Client: A tryptophan on one of the target's helices nestles against both contacting helices of my minibinder. The target is an ASCH domain-containing protein from Limosilactobacillus: MKALSLYPQNAAAVAWDEKLVEYRSWQTKYRGPVLICANARKTCGYLSGYGLCVMNLEGIYHFPDKTLGWRFSPFQTGKSYHIEPVPVKGRQRLFGVPDHLIQPVQWKRDGQTNDQEKHEWWANVYLPLIENR

My starting binder is: SRLEDLIAELKKVIAELEGADDAEAEEVIEKLFKLMRKVARALKELPDSSDSPELNFEIYALFRKAMRLVYDYYNRKNGGGSSDDDDDDDDDDN

Backbone model:
């Protein structure tokens, strides 16, 4: 699967469904699933060095100031767009991560709303993995 | 209860972050994440008879508020959160 490294706070914002546009100076013809990874930067309170969720790259918007906006939407890897967090050594631009390392969350229950799943993933999966020094 | 005490402390630390200047913010953020872990653990350890959707919703609303403040801090500090810096891509202006 193609993957993209973000600063830990931006990767977390994507996993919270709060950040659906990623700003880049470069573009790609690729469209489809992208594993969103937090890079290795130590950022207090955020998980670093993990793939967190899969998003669909819908398109690239060209702003008047020549900024490029990569538009994402959640991609269902199973019952959710979240994955079991996978250690990933990030690289520049789009890079490859073997598909077998990307496991859909196994605990999402039938009938659970997206907000409930998001909060349970964050509370029970993301927070326990964070190093707080 | 322990969970009620942790929730009260969480509200206090959220307010502390709202009032913190940039020099103090990261220390408060560290405290905040440690506290959110304690709240999440205490919530998970509740007996099923004490668990409620309303309590879970209240806690997750506080978590969402906390995470918004932390995200806004790092975006302000990093000048808008440009992801080109995340990529360390010096070669590419295409």
């Amino acid at each position: 699967m193609k993957a993209l490294s973000l600063y830990p706070q931006n990767a977390a914002a994507v996993a919270w469904d709060e950040k659906l546009v990623e700003y880049r100076s470069w573009q790609t013809k690729y469209r489809g699933p992208v594993l969103i990874c937090a890079n290795a930067r130590k950022t207090c309170g955020y998980l670093s060095g993990y793939g967190l969720c899969v998003m669909n790259l819908e398109g690239i918007y060209h702003f008047p100031d020549k900024t490029l906006g990569w538009r994402f939407s959640p991609f269902q890897t199973g019952k959710s767009y979240h994955i079991e967090p996978v250690p990933v050594k990030g690289r520049q631009r789009l890079f490859g991560v073997p598909d077998h390392l990307i496991q859909p969350v196994q605990w999402k229950r039938d009938g659970q709303t997206n907000d409930q799943e998001k909060h349970e993933w964050w509370a029970n999966v993301y927070l326990p993995l964070i190093e707080n020094r | 209860s322990r969970l009620e005490d942790l929730i009260a402390e969480l509200k206090k630390v959220i307010a502390e972050l709202e009032g913190a200047d940039d020099a103090e913010a990261e220390e408060v953020i560290e405290k905040l994440f440690k506290l959110m872990r304690k709240v999440a653990r205490a919530l998970k350890e509740l007996p099923d008879s004490s668990d409620s959707p309303e309590l879970n919703f209240e806690i997750y609303a506080l978590f969402r508020k906390a995470m918004r403040l932390v995200y806004d801090y790092y975006n302000r500090k990093n000048g808008g959160g440009s992801s080109d810096d995340d990529d360390d891509d010096d070669d590419d202006d295409n």

Consultant: That tryptophan is target W122, met by binder M36, F63 and M67. Helices 2 and 3 make most of the contacts, followed by an acidic tail. Every structure and binding change here is computed, not measured.

Client: In the first round, does E30R/Y74Q/D91P weaken predicted binding?

Consultant: No, it strengthens it, and this becomes the parent sequence. On helix 3, Q74 keeps the tyrosine's contacts with target Q9, T43 and Y46 and its hydrogen bond to the C44 backbone. Position 30 largely lets go of target C44, while tail position 91 has no lasting contact either way. No single substitution can take the credit.

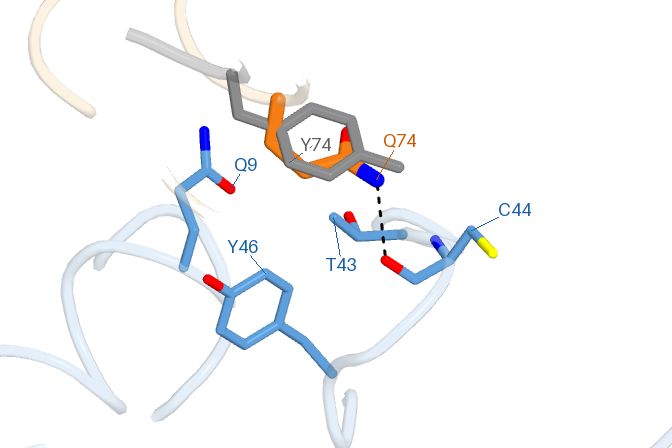
Y74Q beside target Q9, T43, C44 and Y46, with the old side chain gray, the new one orange and target residues blue. Each close-up shows one of several predicted models, with close polar atoms joined by dashes; the discussion ignores those that don't recur across predictions.

Client: What affinity change is expected for E27D?

Consultant: None to speak of, so the parent stays. Neither acid at this helix 2 position engages the target.

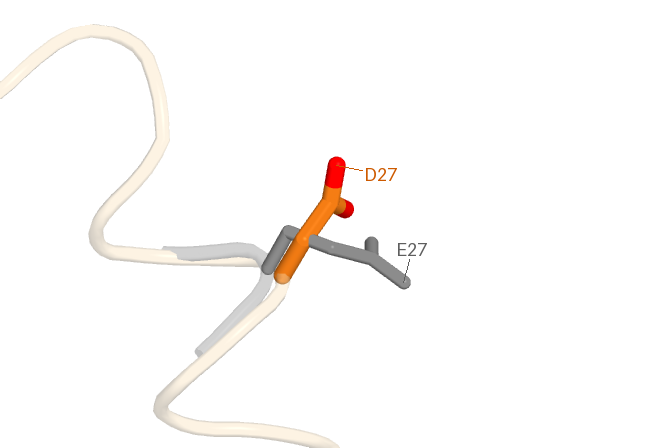
E27D, with no target residue close enough to draw.

Client: Does A40Q improve the fit with the target?

Consultant: No, predicted binding is unchanged. The helix 2 alanine only grazes target A123, while glutamine rests against it and hydrogen-bonds to N124. The added contact brings no evident benefit, so A40 stays.

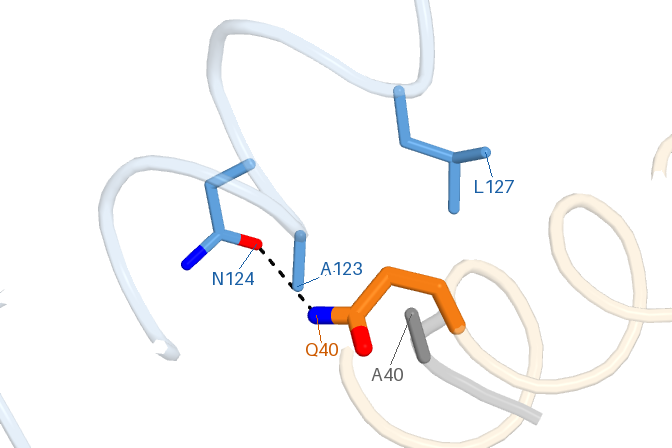
A40Q near target A123, N124 and L127.

Client: How would you rate D85N?

Consultant: Neutral, the predictions suggest. The tail aspartate skims target R24, W26, Q92 and R93. With asparagine, the backbone bonds to that of target Y23, but binder S83 leaves target Y7, possibly an even trade.

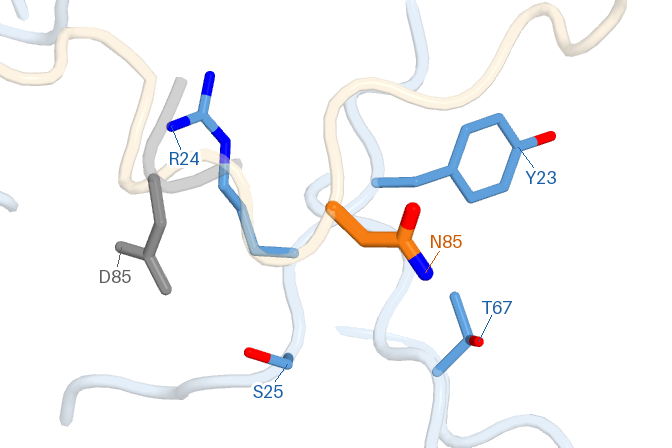
D85N near target Y23, R24, S25 and T67, with the old binder laid onto the new pose.

Client: Is the effect of D85G positive, negative or null?

Consultant: Null, as modelled. Glycine gives up even those faint contacts, so the aspartate probably contributes little. The parent stands.

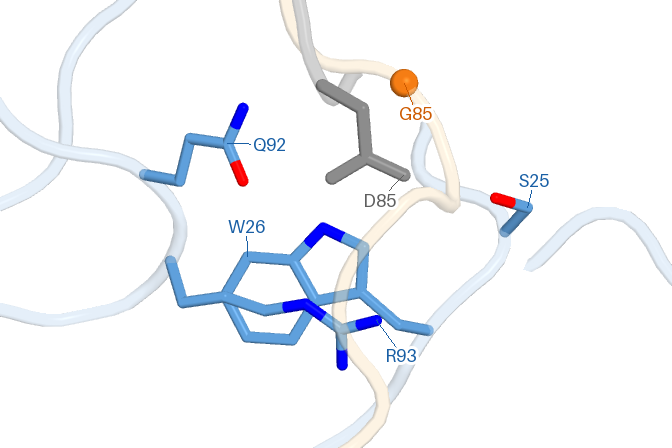
D85G near target S25, W26, Q92 and R93.

Client: Does R37K weaken binding?

Consultant: No, it is predicted to strengthen it and joins the parent sequence. Both residues lie against target L127 from helix 2, but lysine adds a hydrogen bond to the I130 backbone. Its shorter side chain may place the charge better for that carbonyl.

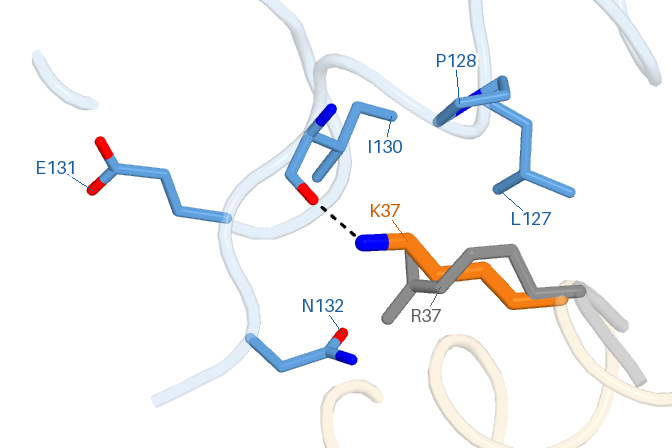
R37K beside target L127, P128, I130, E131 and N132.

Client: What is the expected affinity change for Q74R?

Consultant: A large decrease, and no reliable binding pose emerges, so Q74 stays. Glutamine fits among target Q9, T43 and Y46 and bonds to the C44 backbone. Tyrosine does too, so bulk alone is an unlikely cause. Arginine's reach, or its charge near target R41 and K42, may be the trouble.

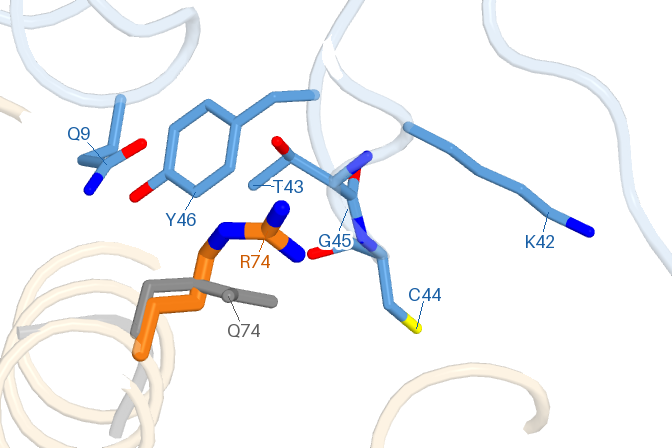
Q74R, laid onto the earlier pose, near target Q9, K42, T43, C44, G45 and Y46.

Client: Does Y71F improve complementarity?

Consultant: No, predicted binding worsens sharply, and it is dropped. On helix 3, Y71 touches target Q9, hydrogen-bonds to N10 and makes a backbone hydrogen bond to Y46. Phenylalanine lacks the hydroxyl, suggesting that the N10 bond matters, though the variant's pose is too uncertain to show what is lost.

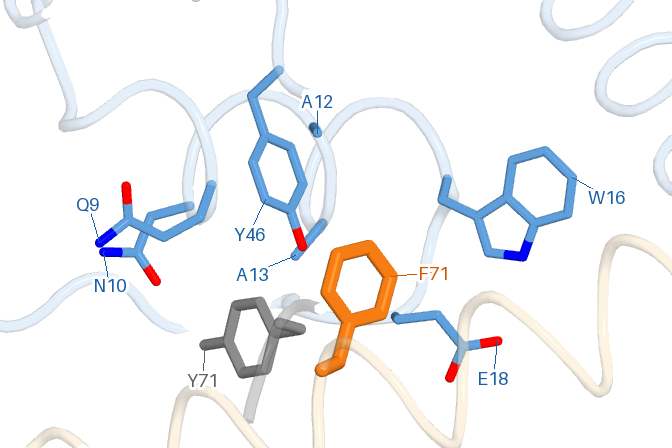
Y71F among target Q9, N10, A12, A13, W16, E18 and Y46.

Client: How does D89E rate?

Consultant: Most likely neutral in the model. This tail position swaps a glancing touch on target N39 and R41 for one on Q92, and binder R64 loses contact with target E18.

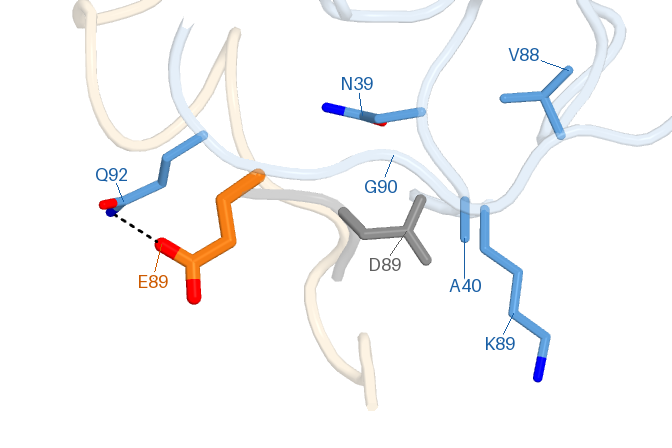
D89E near target N39, A40, V88, K89, G90 and Q92.

Client: And is D89S positive, negative or null?

Consultant: The prediction is null. Serine has no persistent contact, though binder S83 picks up target L6. The charge at 89 seems dispensable, and neither substitution is kept.

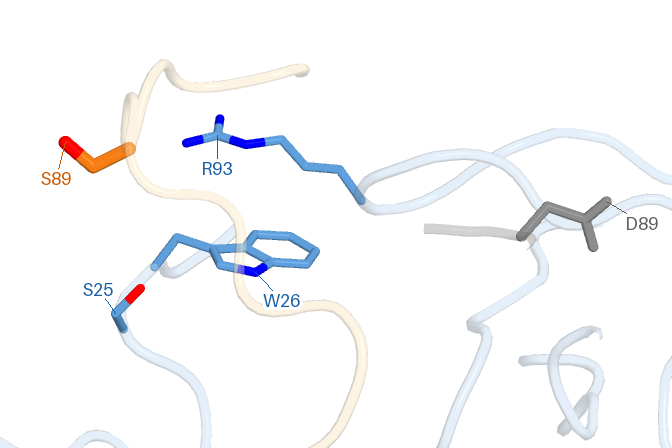
D89S near target S25, W26 and R93, with the old binder laid onto the new pose.

Client: Does F33I weaken binding?

Consultant: No, modelled binding strengthens, and I33 enters the parent sequence. This helix 2 position keeps target G45, L127 and I130 and adds N132. Binder R30 now packs against target N132 and bonds to it through the backbone, and K37 reaches P128, although binder K34 leaves N132 and R64 loses its salt bridge to E18. A smaller hydrophobic side chain may let the helix settle closer.

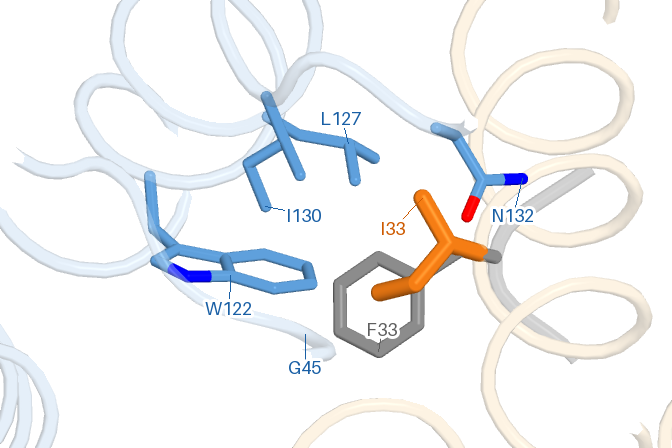
F33I among target G45, W122, L127, I130 and N132.

Client: What change do you expect from Y71R?

Consultant: Hardly any in predicted affinity, so Y71 stays. Arginine preserves the contacts with target Q9, N10 and Y46 and adds A13, but nears the like charge of K19. Binder R64 switches its salt bridge from target D17 to E18. Given the phenylalanine result, hydrogen bonding at 71 appears to matter more than a ring.

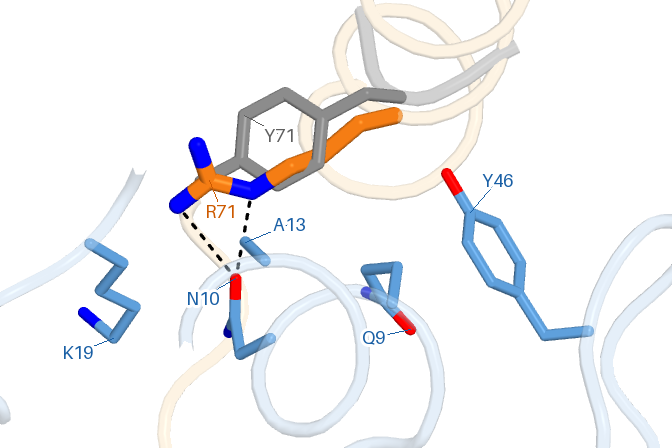
Y71R beside target Q9, N10, A13, K19 and Y46.

Client: Does E26D make for a better fit?

Consultant: No, computed binding holds level, and E26 stays. Either acid lies against target C44 from helix 2, so length seems unimportant. Binder D84 gains a contact with target R24, to no clear effect.

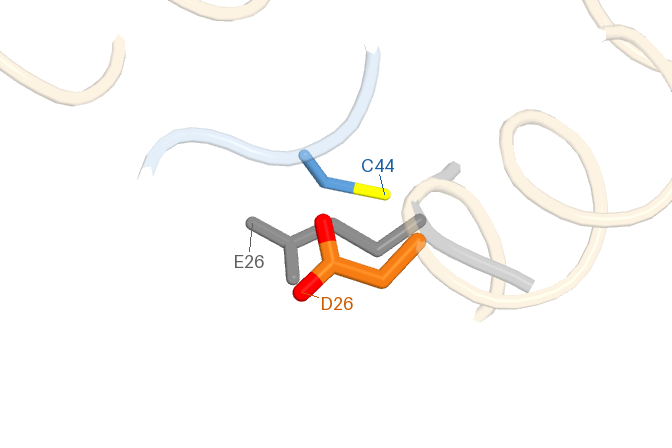
E26D beside target C44.

Client: How would you rate I29V/M67K/P91I?

Consultant: Harmful, by prediction, and it is set aside. V29 still meets target C44, and position 91 remains unengaged. On helix 3, M67 spans target W16, Y46 and W122, whereas lysine loses Y46. Binder F63 also leaves target W16, and R64 loses its D17 salt bridge. A charge among those rings is the likeliest culprit, but this round does not isolate it.

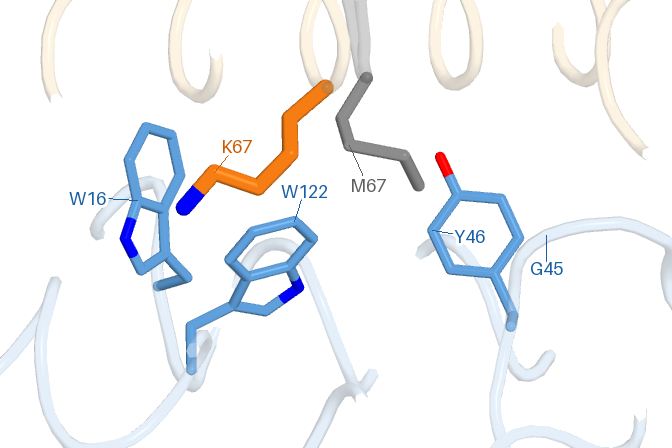
M67K among target W16, G45, Y46 and W122.

Client: Is D85T positive, negative or null for affinity?

Consultant: Null, as computed, and it is not kept. The aspartate has no stable contact in this parent, and threonine just brushes target Y23 and R24. Binder R64 loses its salt bridge to target D17 here too, so that bridge alone seems expendable.

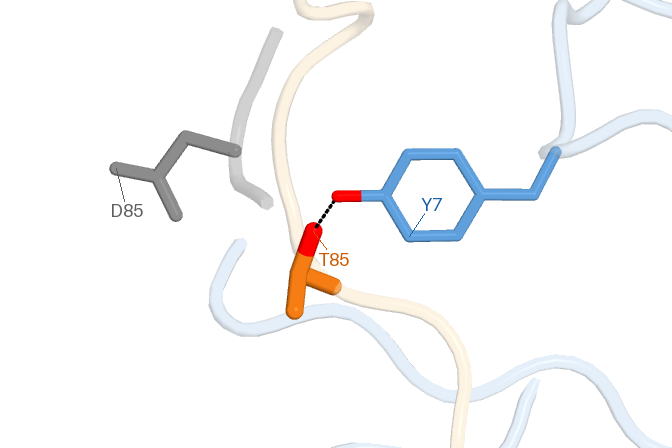
D85T near target Y7, with the old binder laid onto the new pose.

Client: Does R30Q/I33H/Y60F weaken predicted binding?

Consultant: Yes, greatly, so the parent stands. Q30 loses the hydrogen bond to target N132 and only grazes N132 and R133. H33 retains target I130 but loses G45, L127 and N132. On helix 3, F60 keeps target H119 and adds W16, while binder M67 loses W16 and K37 loses P128. Polar histidine may suit the hydrophobic patch poorly, but the blame could be shared.

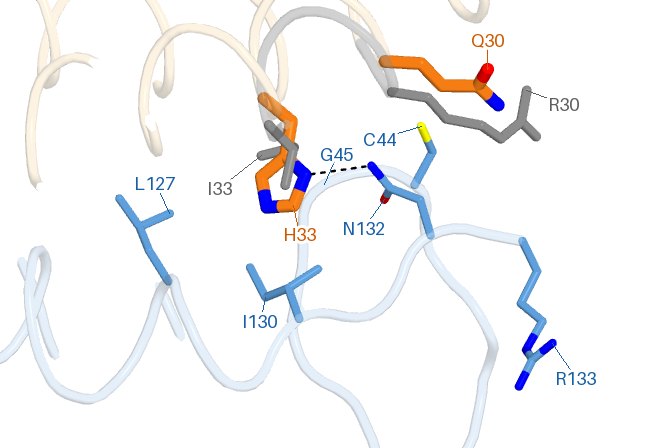
I33H and R30Q near target C44, G45, L127, I130, N132 and R133.

Client: What affinity change is expected for D87A?

Consultant: Essentially none, and it is not adopted. The tail aspartate only skims target S5 and R24, so alanine, with no lasting contact, gives up little.

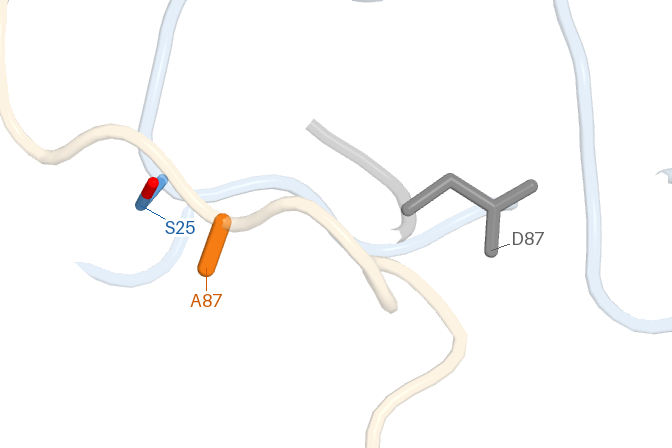
D87A near target S25, with the old binder laid onto the new pose.

Client: Which design comes out best?

Consultant: The one carrying E30R/F33I/R37K/Y74Q/D91P, predicted to bind far better than the start, with a confidently modelled interface: SRLEDLIAELKKVIAELEGADDAEAEEVIRKLIKLMKKVARALKELPDSSDSPELNFEIYALFRKAMRLVYDYQNRKNGGGSSDDDDDDDPDDN

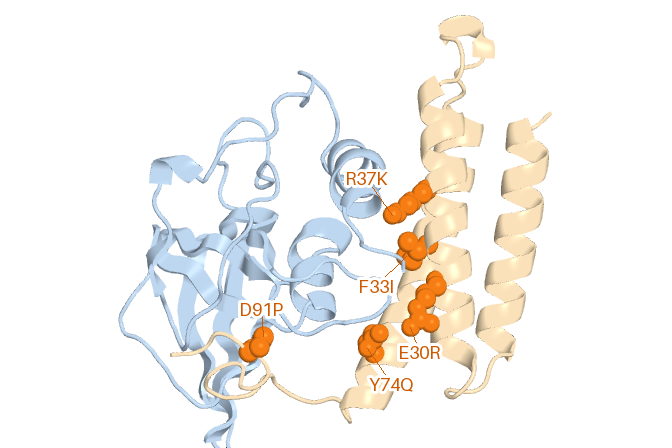
The final complex, with the target pale blue, the binder pale orange and side chains that differ from the start as orange spheres.

Client: What does this target want from a binder?

Consultant: The predictions favor hydrophobic side chains against its W16, Y46 and W122, supplied by binder M36, F63, M67 and V70, though only 67 is varied here. On helix 2, they favor isoleucine over phenylalanine at 33, against target L127 and I130, and lysine over arginine at 37, bonding to the I130 backbone. Binder R30 beside them holds target N132 and R133.

On helix 3, they favor a hydrogen-bonding side chain at 71, tyrosine or arginine, for target N10, and a neutral donor such as glutamine at 74 for the C44 backbone. Avoid phenylalanine at 71 and arginine at 74. Be wary of lysine at 67 and histidine at 33, although each appears only alongside other substitutions. The changes tried at 26, 27 and 40, and at 85, 87 and 89 in the tail, offer no predicted gain.